Interviewer: The target is the PTS lactose transporter subunit IIB from Acidimicrobiia, possibly just one domain of it: MKLIVFACEAGMGSSLMGANQLKKMVKKAKLDCTVIHAPVSQIPDNADVIVTHQSLASTAKAKLPSAAIVPFMMFFGDPAVKGVVDKLKNGQAIESQV

The starting binder is a nanobody, numbered sequentially along its chain: QVQLVESGGGLVQAEGSLRLSCLVSGDVSLDDLIGWYRQAPGKQREFVARIIGDDRIEYADSVRGRFTISKDNSKKTLYLQMGSLQPEDTAVYYCRLLFFGDYWGQGTQVTVSS

In silico complex, binder last:
Amino acid sequence: MKLIVFACEAGMGSSLMGANQLKKMVKKAKLDCTVIHAPVSQIPDNADVIVTHQSLASTAKAKLPSAAIVPFMMFFGDPAVKGVVDKLKNGQAIESQV
Amino acid sequence: QVQLVESGGGLVQAEGSLRLSCLVSGDVSLDDLIGWYRQAPGKQREFVARIIGDDRIEYADSVRGRFTISKDNSKKTLYLQMGSLQPEDTAVYYCRLLFFGDYWGQGTQVTVSS
Repeated sequence: MKLIVFACEAGMGSSLMGANQLKKMVKKAKLDCTVIHAPVSQIPDNADVIVTHQSLASTAKAKLPSAAIVPFMMFFGDPAVKGVVDKLKNGQAIESQV
Repeated sequence: QVQLVESGGGLVQAEGSLRLSCLVSGDVSLDDLIGWYRQAPGKQREFVARIIGDDRIEYADSVRGRFTISKDNSKKTLYLQMGSLQPEDTAVYYCRLLFFGDYWGQGTQVTVSS
């Protein structure tokens, strides 16, 4: 079971909306993975995939180099987020983009 | 304002049981990460158990099989059922919540006598 973290900075209300969209997509697809929202400074050390805004991507990589970092530009509707779900649906590896 | 208040600590004999509670108040949810840590005298704070999301539960090796973590999202309350307690479990137990921020309670003392 994969652990996916939608990572943010504190006080980013738009990031909660993006995280909830990702949670909804995973649930609808009935994927066996866990999605949480967390500040980038508090990412659990066992996270497999970190989905985060492009402005935080290098920080996330530095925090947990072992995780696959998937940056996005838009908090809602970004194709990078859907791409993570599609790869999980197809059993494909998610490769770090940073 | 977010507050985490632990309760249920106390003095118990070895092989005994205790149930800890952590009541969470404020405009937050328990859906991301909530758990228990502990700190024994003269030691660093250590992980005990956590719930990630709704269904991913993780335990420290030292408590696996003896402690059970659970939560009630509607009551915004986290629980730790501690069984087969040993003197080495003596510590202050802290509730921790990740929701945007990183929040800690003030702790509840658990003392296990031999």

How does it sit on the target?

Designer: All three CDRs take part. In CDR1, D32 forms a salt bridge with the target's K23, hydrogen-bonds to the backbone of H37 and rests against I36 and H37. In CDR2, I52 lies on the target's strand residues L3 and I36, R56 lies along T34 and hydrogen-bonds to the backbone of M1, and E58 hydrogen-bonds to N46. In CDR3, R96, L98 and D102 gather around the target's Q42, while F100 reaches C8, M12, G13, L16 and H37. Every structure and binding effect here is computed, not measured.

Interviewer: What does the mutant L30F/D54E do?

Designer: Predicted affinity increases, and it becomes the running best. Neither position 30 in CDR1 nor 54 in CDR2 keeps a steady contact with the target, before or after. The binder's R50 does gain a hydrogen bond to the target's N46, so the benefit may be indirect, through the way the loops settle. Neither replacement can be credited alone.

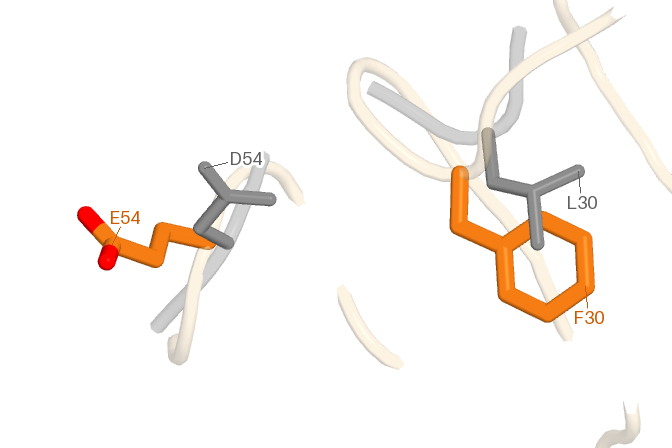
L30F/D54E, with old side chains in gray and new ones in orange; target residues are blue in the close-ups, but none is near enough to appear here. Throughout, dashed lines are the polar contacts of just the one model drawn; a bond that most other predictions lack is treated as absent in the text.

Interviewer: With those carried forward, what about E58H?

Designer: Predicted binding is much weaker. The binder's E58 hydrogen-bonds to N46 in a target loop, and with histidine there is no reliable model of the complex. Histidine is shorter and lacks the negative charge, so it probably cannot meet the asparagine amide in the same way.

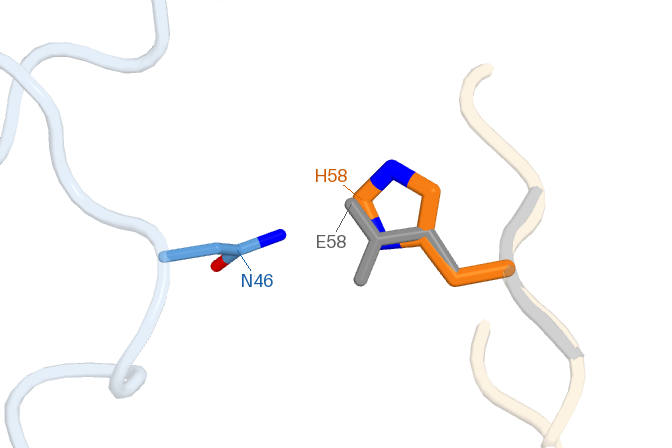
E58H, placed on the earlier design's pose, beside target N46.

Interviewer: And D32E, in CDR1?

Designer: Predicted binding is essentially unchanged, so the running best keeps aspartate. Glutamate preserves the salt bridge to the target's K23 and both the packing and the backbone hydrogen bond at H37, though it no longer rests on I36. The site seems to accept either length of acid.

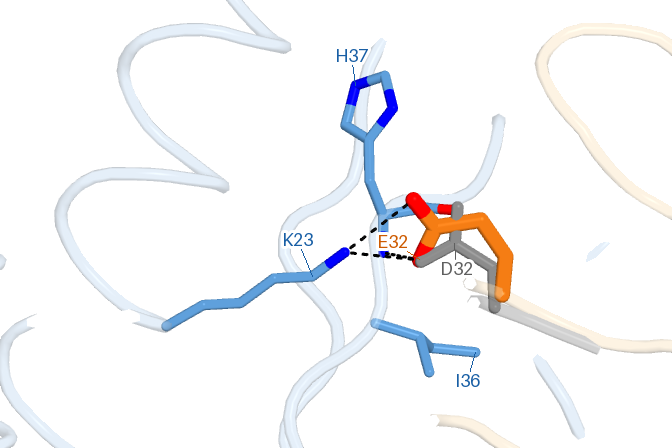
D32E with target K23, I36 and H37.

Interviewer: How does R56Y/D102P fare?

Designer: It is predicted to destabilize the complex greatly. R56 in CDR2 had reached the target's M1 backbone and T34, and D102 in CDR3 had leaned on Q42. The mutant has no trustworthy pose. A stiff aromatic ring may be a poor substitute for a flexible arginine, and proline could bend CDR3, but I cannot separate the two effects.

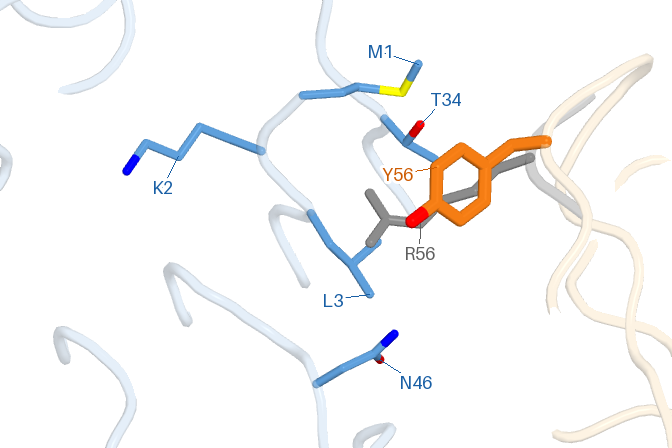
R56Y, placed on the earlier design's pose, with target M1, K2, L3, T34 and N46.

Interviewer: What comes of D31G/L33I?

Designer: The predicted effect is strongly negative, and the binder's placement becomes uncertain. D31 only grazes the target's K23 and I36, and L33 only grazes P44, so lost contacts explain little. These residues flank the binder's D32, however. A flexible glycine on one side or a branched isoleucine on the other could shift it out of position.

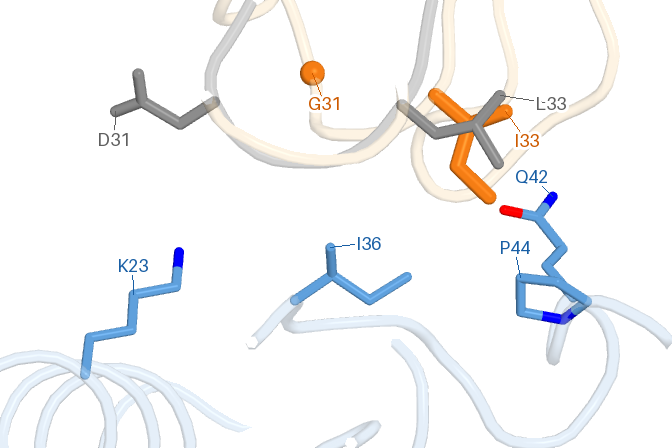
D31G/L33I with target K23, I36, Q42 and P44.

Interviewer: What about R96P, at the base of CDR3?

Designer: Predicted affinity decreases sharply. The arginine hydrogen-bonds to the target's Q42, and the proline mutant yields no convincing complex. Proline cannot donate that bond, and it also restricts the backbone where the loop emerges, so both chemistry and shape may suffer.

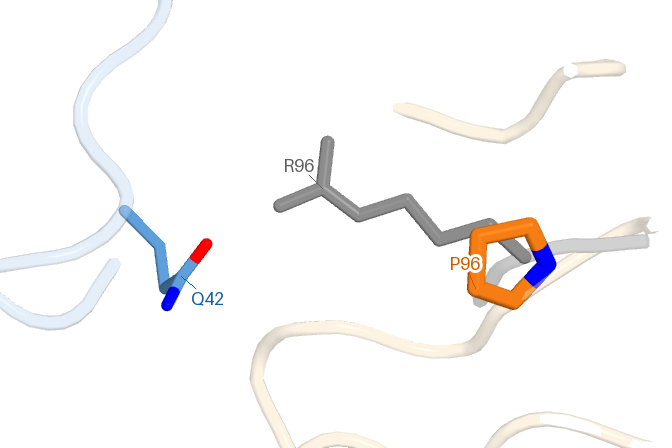
R96P, placed on the earlier design's pose, beside target Q42.

Interviewer: Further along that loop, what does F100V do?

Designer: Predicted binding is stronger, and V100 joins the running best. Just before this replacement, the phenylalanine lies against the target's G11, M12, L16 and H37. Valine keeps only the G11 contact, so the contacts alone do not explain the gain. One possibility is that a compact side chain sits more comfortably against this glycine-rich stretch than a bulky ring does. Touching more of the target is not always an advantage.

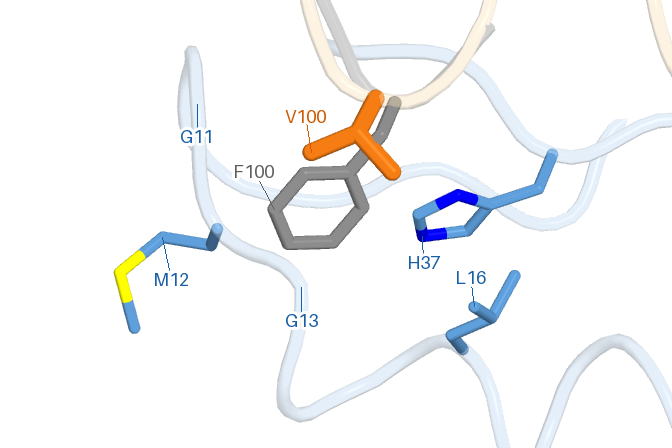
F100V with target G11, M12, G13, L16 and H37.

Interviewer: Building on that, how does D31E/I52R turn out?

Designer: Predicted binding is greatly reduced, with no dependable pose. The binder's D31 only brushes K23 and I36 of the target, whereas I52 sits on the hydrophobic side chains of L3 and I36. Putting a long, charged arginine on that greasy patch is the likelier problem, although this mutant cannot rule out D31E.

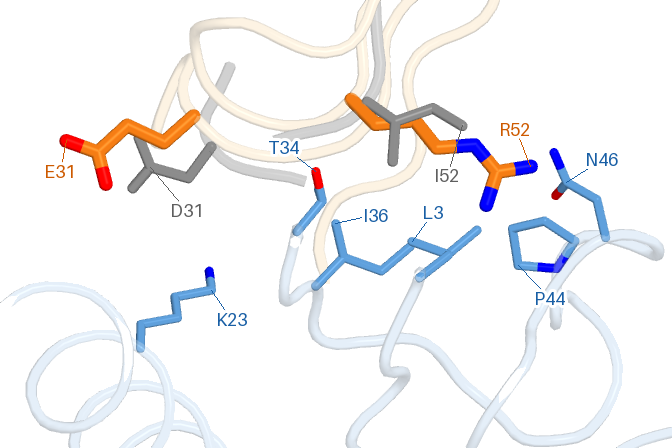
D31E/I52R, placed on the earlier design's pose, with target residues including L3, K23 and I36.

Interviewer: And R50S, in CDR2?

Designer: Here the predicted effect is large and negative. R50 makes the hydrogen bond to the target's N46 that appeared with L30F/D54E. With serine, the complex cannot be modelled with confidence. Serine can form hydrogen bonds too, but it is probably far too short to span this gap.

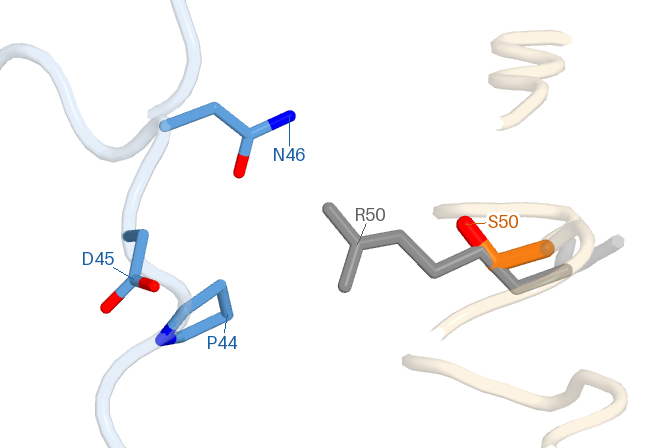
R50S with target P44, D45 and N46.

Interviewer: What happens with D32E/G53A?

Designer: Predicted binding becomes far weaker, and no clear pose emerges. D32 holds the target's K23 and H37, while G53 lightly touches T34 and I36. Since D32E alone was neutral, though in an earlier running best, suspicion falls on G53A. Even a methyl group might crowd the target strand, or CDR2 may need a backbone turn that glycine makes most easily.

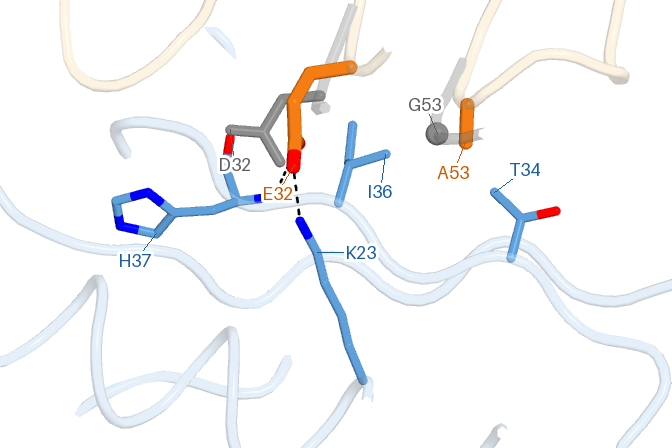
D32E/G53A with target K23, T34, I36 and H37.

Interviewer: What is the effect of G101R?

Designer: It is predicted to stabilize the complex, so R101 is carried forward. Glycine at this CDR3 position has no lasting contact with the target, while arginine lies against the target's G11, which the neighboring V100 also touches. No salt bridge appears, so I infer that the long side chain helps by covering more of that loop.

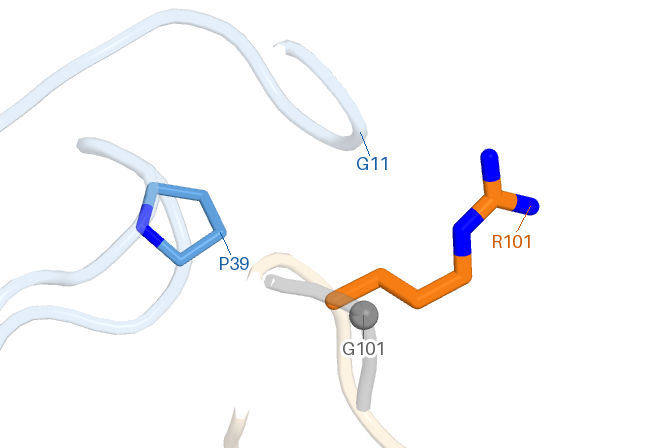
G101R with target G11 and P39.

Interviewer: How about F99Y?

Designer: Predicted affinity stays about level, and the running best retains phenylalanine. Either ring in this part of CDR3 just skims L16 on a target helix. The added hydroxyl finds no partner on the target, which fits its having little effect.

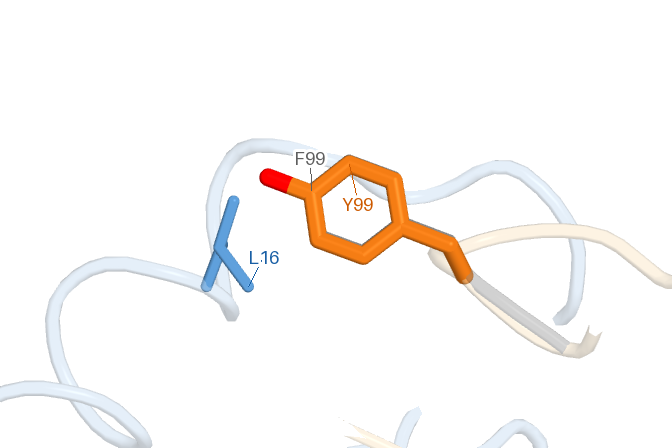
F99Y beside target L16.

Interviewer: And D102N?

Designer: The mutant is predicted to destabilize the complex severely. The binder's D102 rests against the target's Q42, and with asparagine the pose becomes unreliable. The two side chains are nearly the same size, so simple packing does not account for this. The negative charge may help organize CDR3, perhaps with the nearby arginines. That would also fit R56Y/D102P, but it remains an inference.

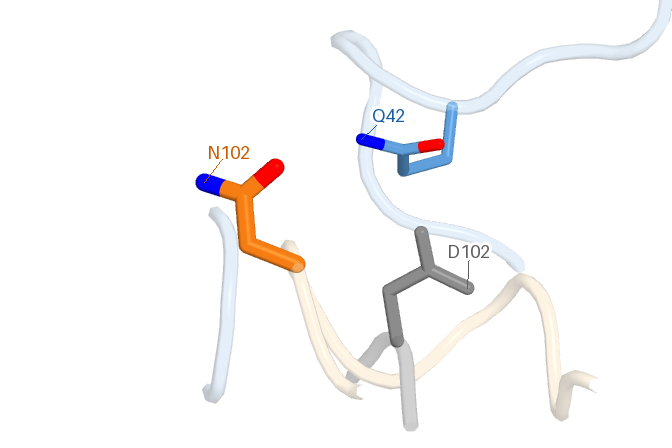
D102N, placed on the earlier design's pose, beside target Q42.

Interviewer: What does D32V do?

Designer: Predicted affinity decreases steeply. Valine loses the salt bridge to the target's K23 and the contacts with H37, leaving only a faint touch on I36. The binder's D31 takes up a salt bridge and a backbone hydrogen bond with K23, and L33 settles on the target's P44, but these evidently do not compensate. Taken with the tolerance for glutamate, this suggests that position 32 itself needs an acid.

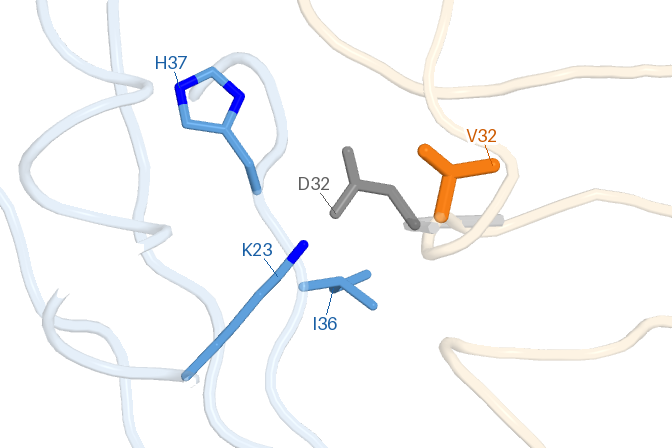
D32V with target K23, I36 and H37.

Interviewer: How does R56K compare?

Designer: Predicted binding is reduced, and by a lot. In the running best, R56 lies against the target's T34 and no longer shows its earlier bond to M1. Lysine hardly reaches T34. Because the positive charge is kept, the likely difference is arginine's extra length and flat guanidinium group.

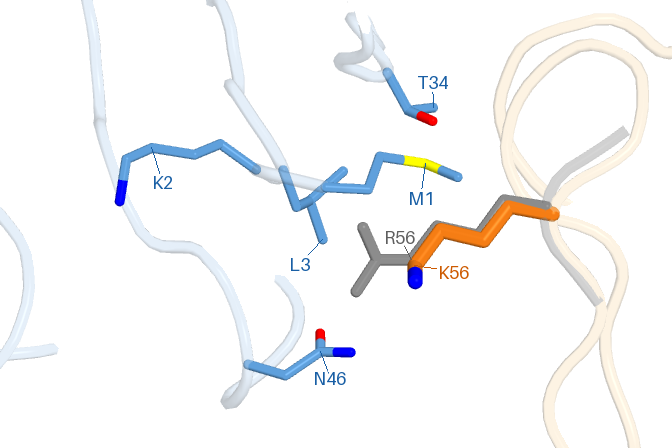
R56K with target M1, K2, L3, T34 and N46.

Interviewer: And L98T?

Designer: The predicted effect is heavily negative. Leucine at this CDR3 position sits on the target's P39 and Q42. Threonine keeps both and adds A38, and the binder's F99 now presses on L16, but R56 loses its hold on T34. A smaller, more polar residue may cover the proline less well and let the binder shift, although the contacts do not fully explain so large a drop.

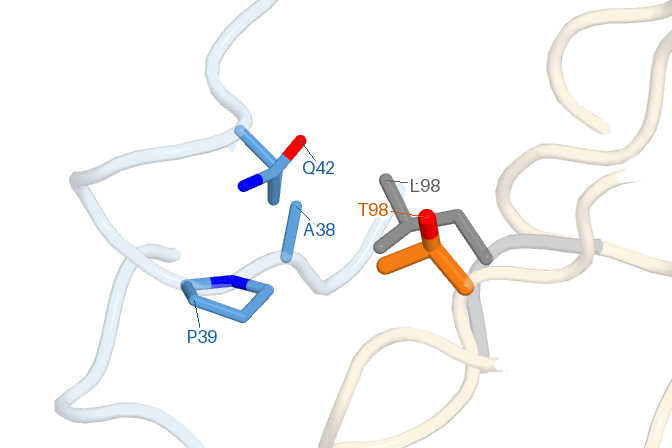
L98T with target A38, P39 and Q42.

Interviewer: Which design is best overall?

Designer: The one carrying L30F/D54E/F100V/G101R. Its predicted binding is much stronger than the starting design's, and its interface is modelled with confidence. The sequence is: QVQLVESGGGLVQAEGSLRLSCLVSGDVSFDDLIGWYRQAPGKQREFVARIIGEDRIEYADSVRGRFTISKDNSKKTLYLQMGSLQPEDTAVYYCRLLFVRDYWGQGTQVTVSS

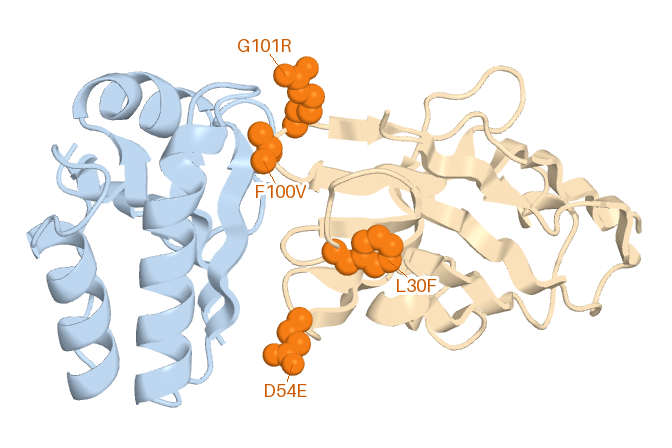
The whole final complex, with the target in pale blue, the binder in pale orange and the side chains that differ from the start as orange spheres.

Interviewer: So what does this target want from a binder?

Designer: The predictions favor an acid at binder position 32, either aspartate or glutamate, facing the target's K23 and the H37 backbone. They favor long polar side chains, R50 and E58, for the target's N46, and arginine at 56 to lie along T34. Around the target's Q42 they favor R96 for its hydrogen bond, a hydrophobic L98 that also covers P39, and a negatively charged D102.

At the target's G11 loop, the preference is for a compact valine at binder position 100 with arginine beside it at 101, while 99 accepts phenylalanine or tyrosine. F30 and E54 are favored as a pair, despite making no steady contact. A hydrophobic I52 on the target's L3 and I36, a glycine at 53 and the original D31 and L33 also look worth keeping, though that evidence comes only from double mutants.

The predictions argue against proline at the base of CDR3, removing the acid at 32 or 102, and shortening the side chains at 50, 56, 58 or 98. Even replacements as mild as R56K and D102N carry a large predicted cost.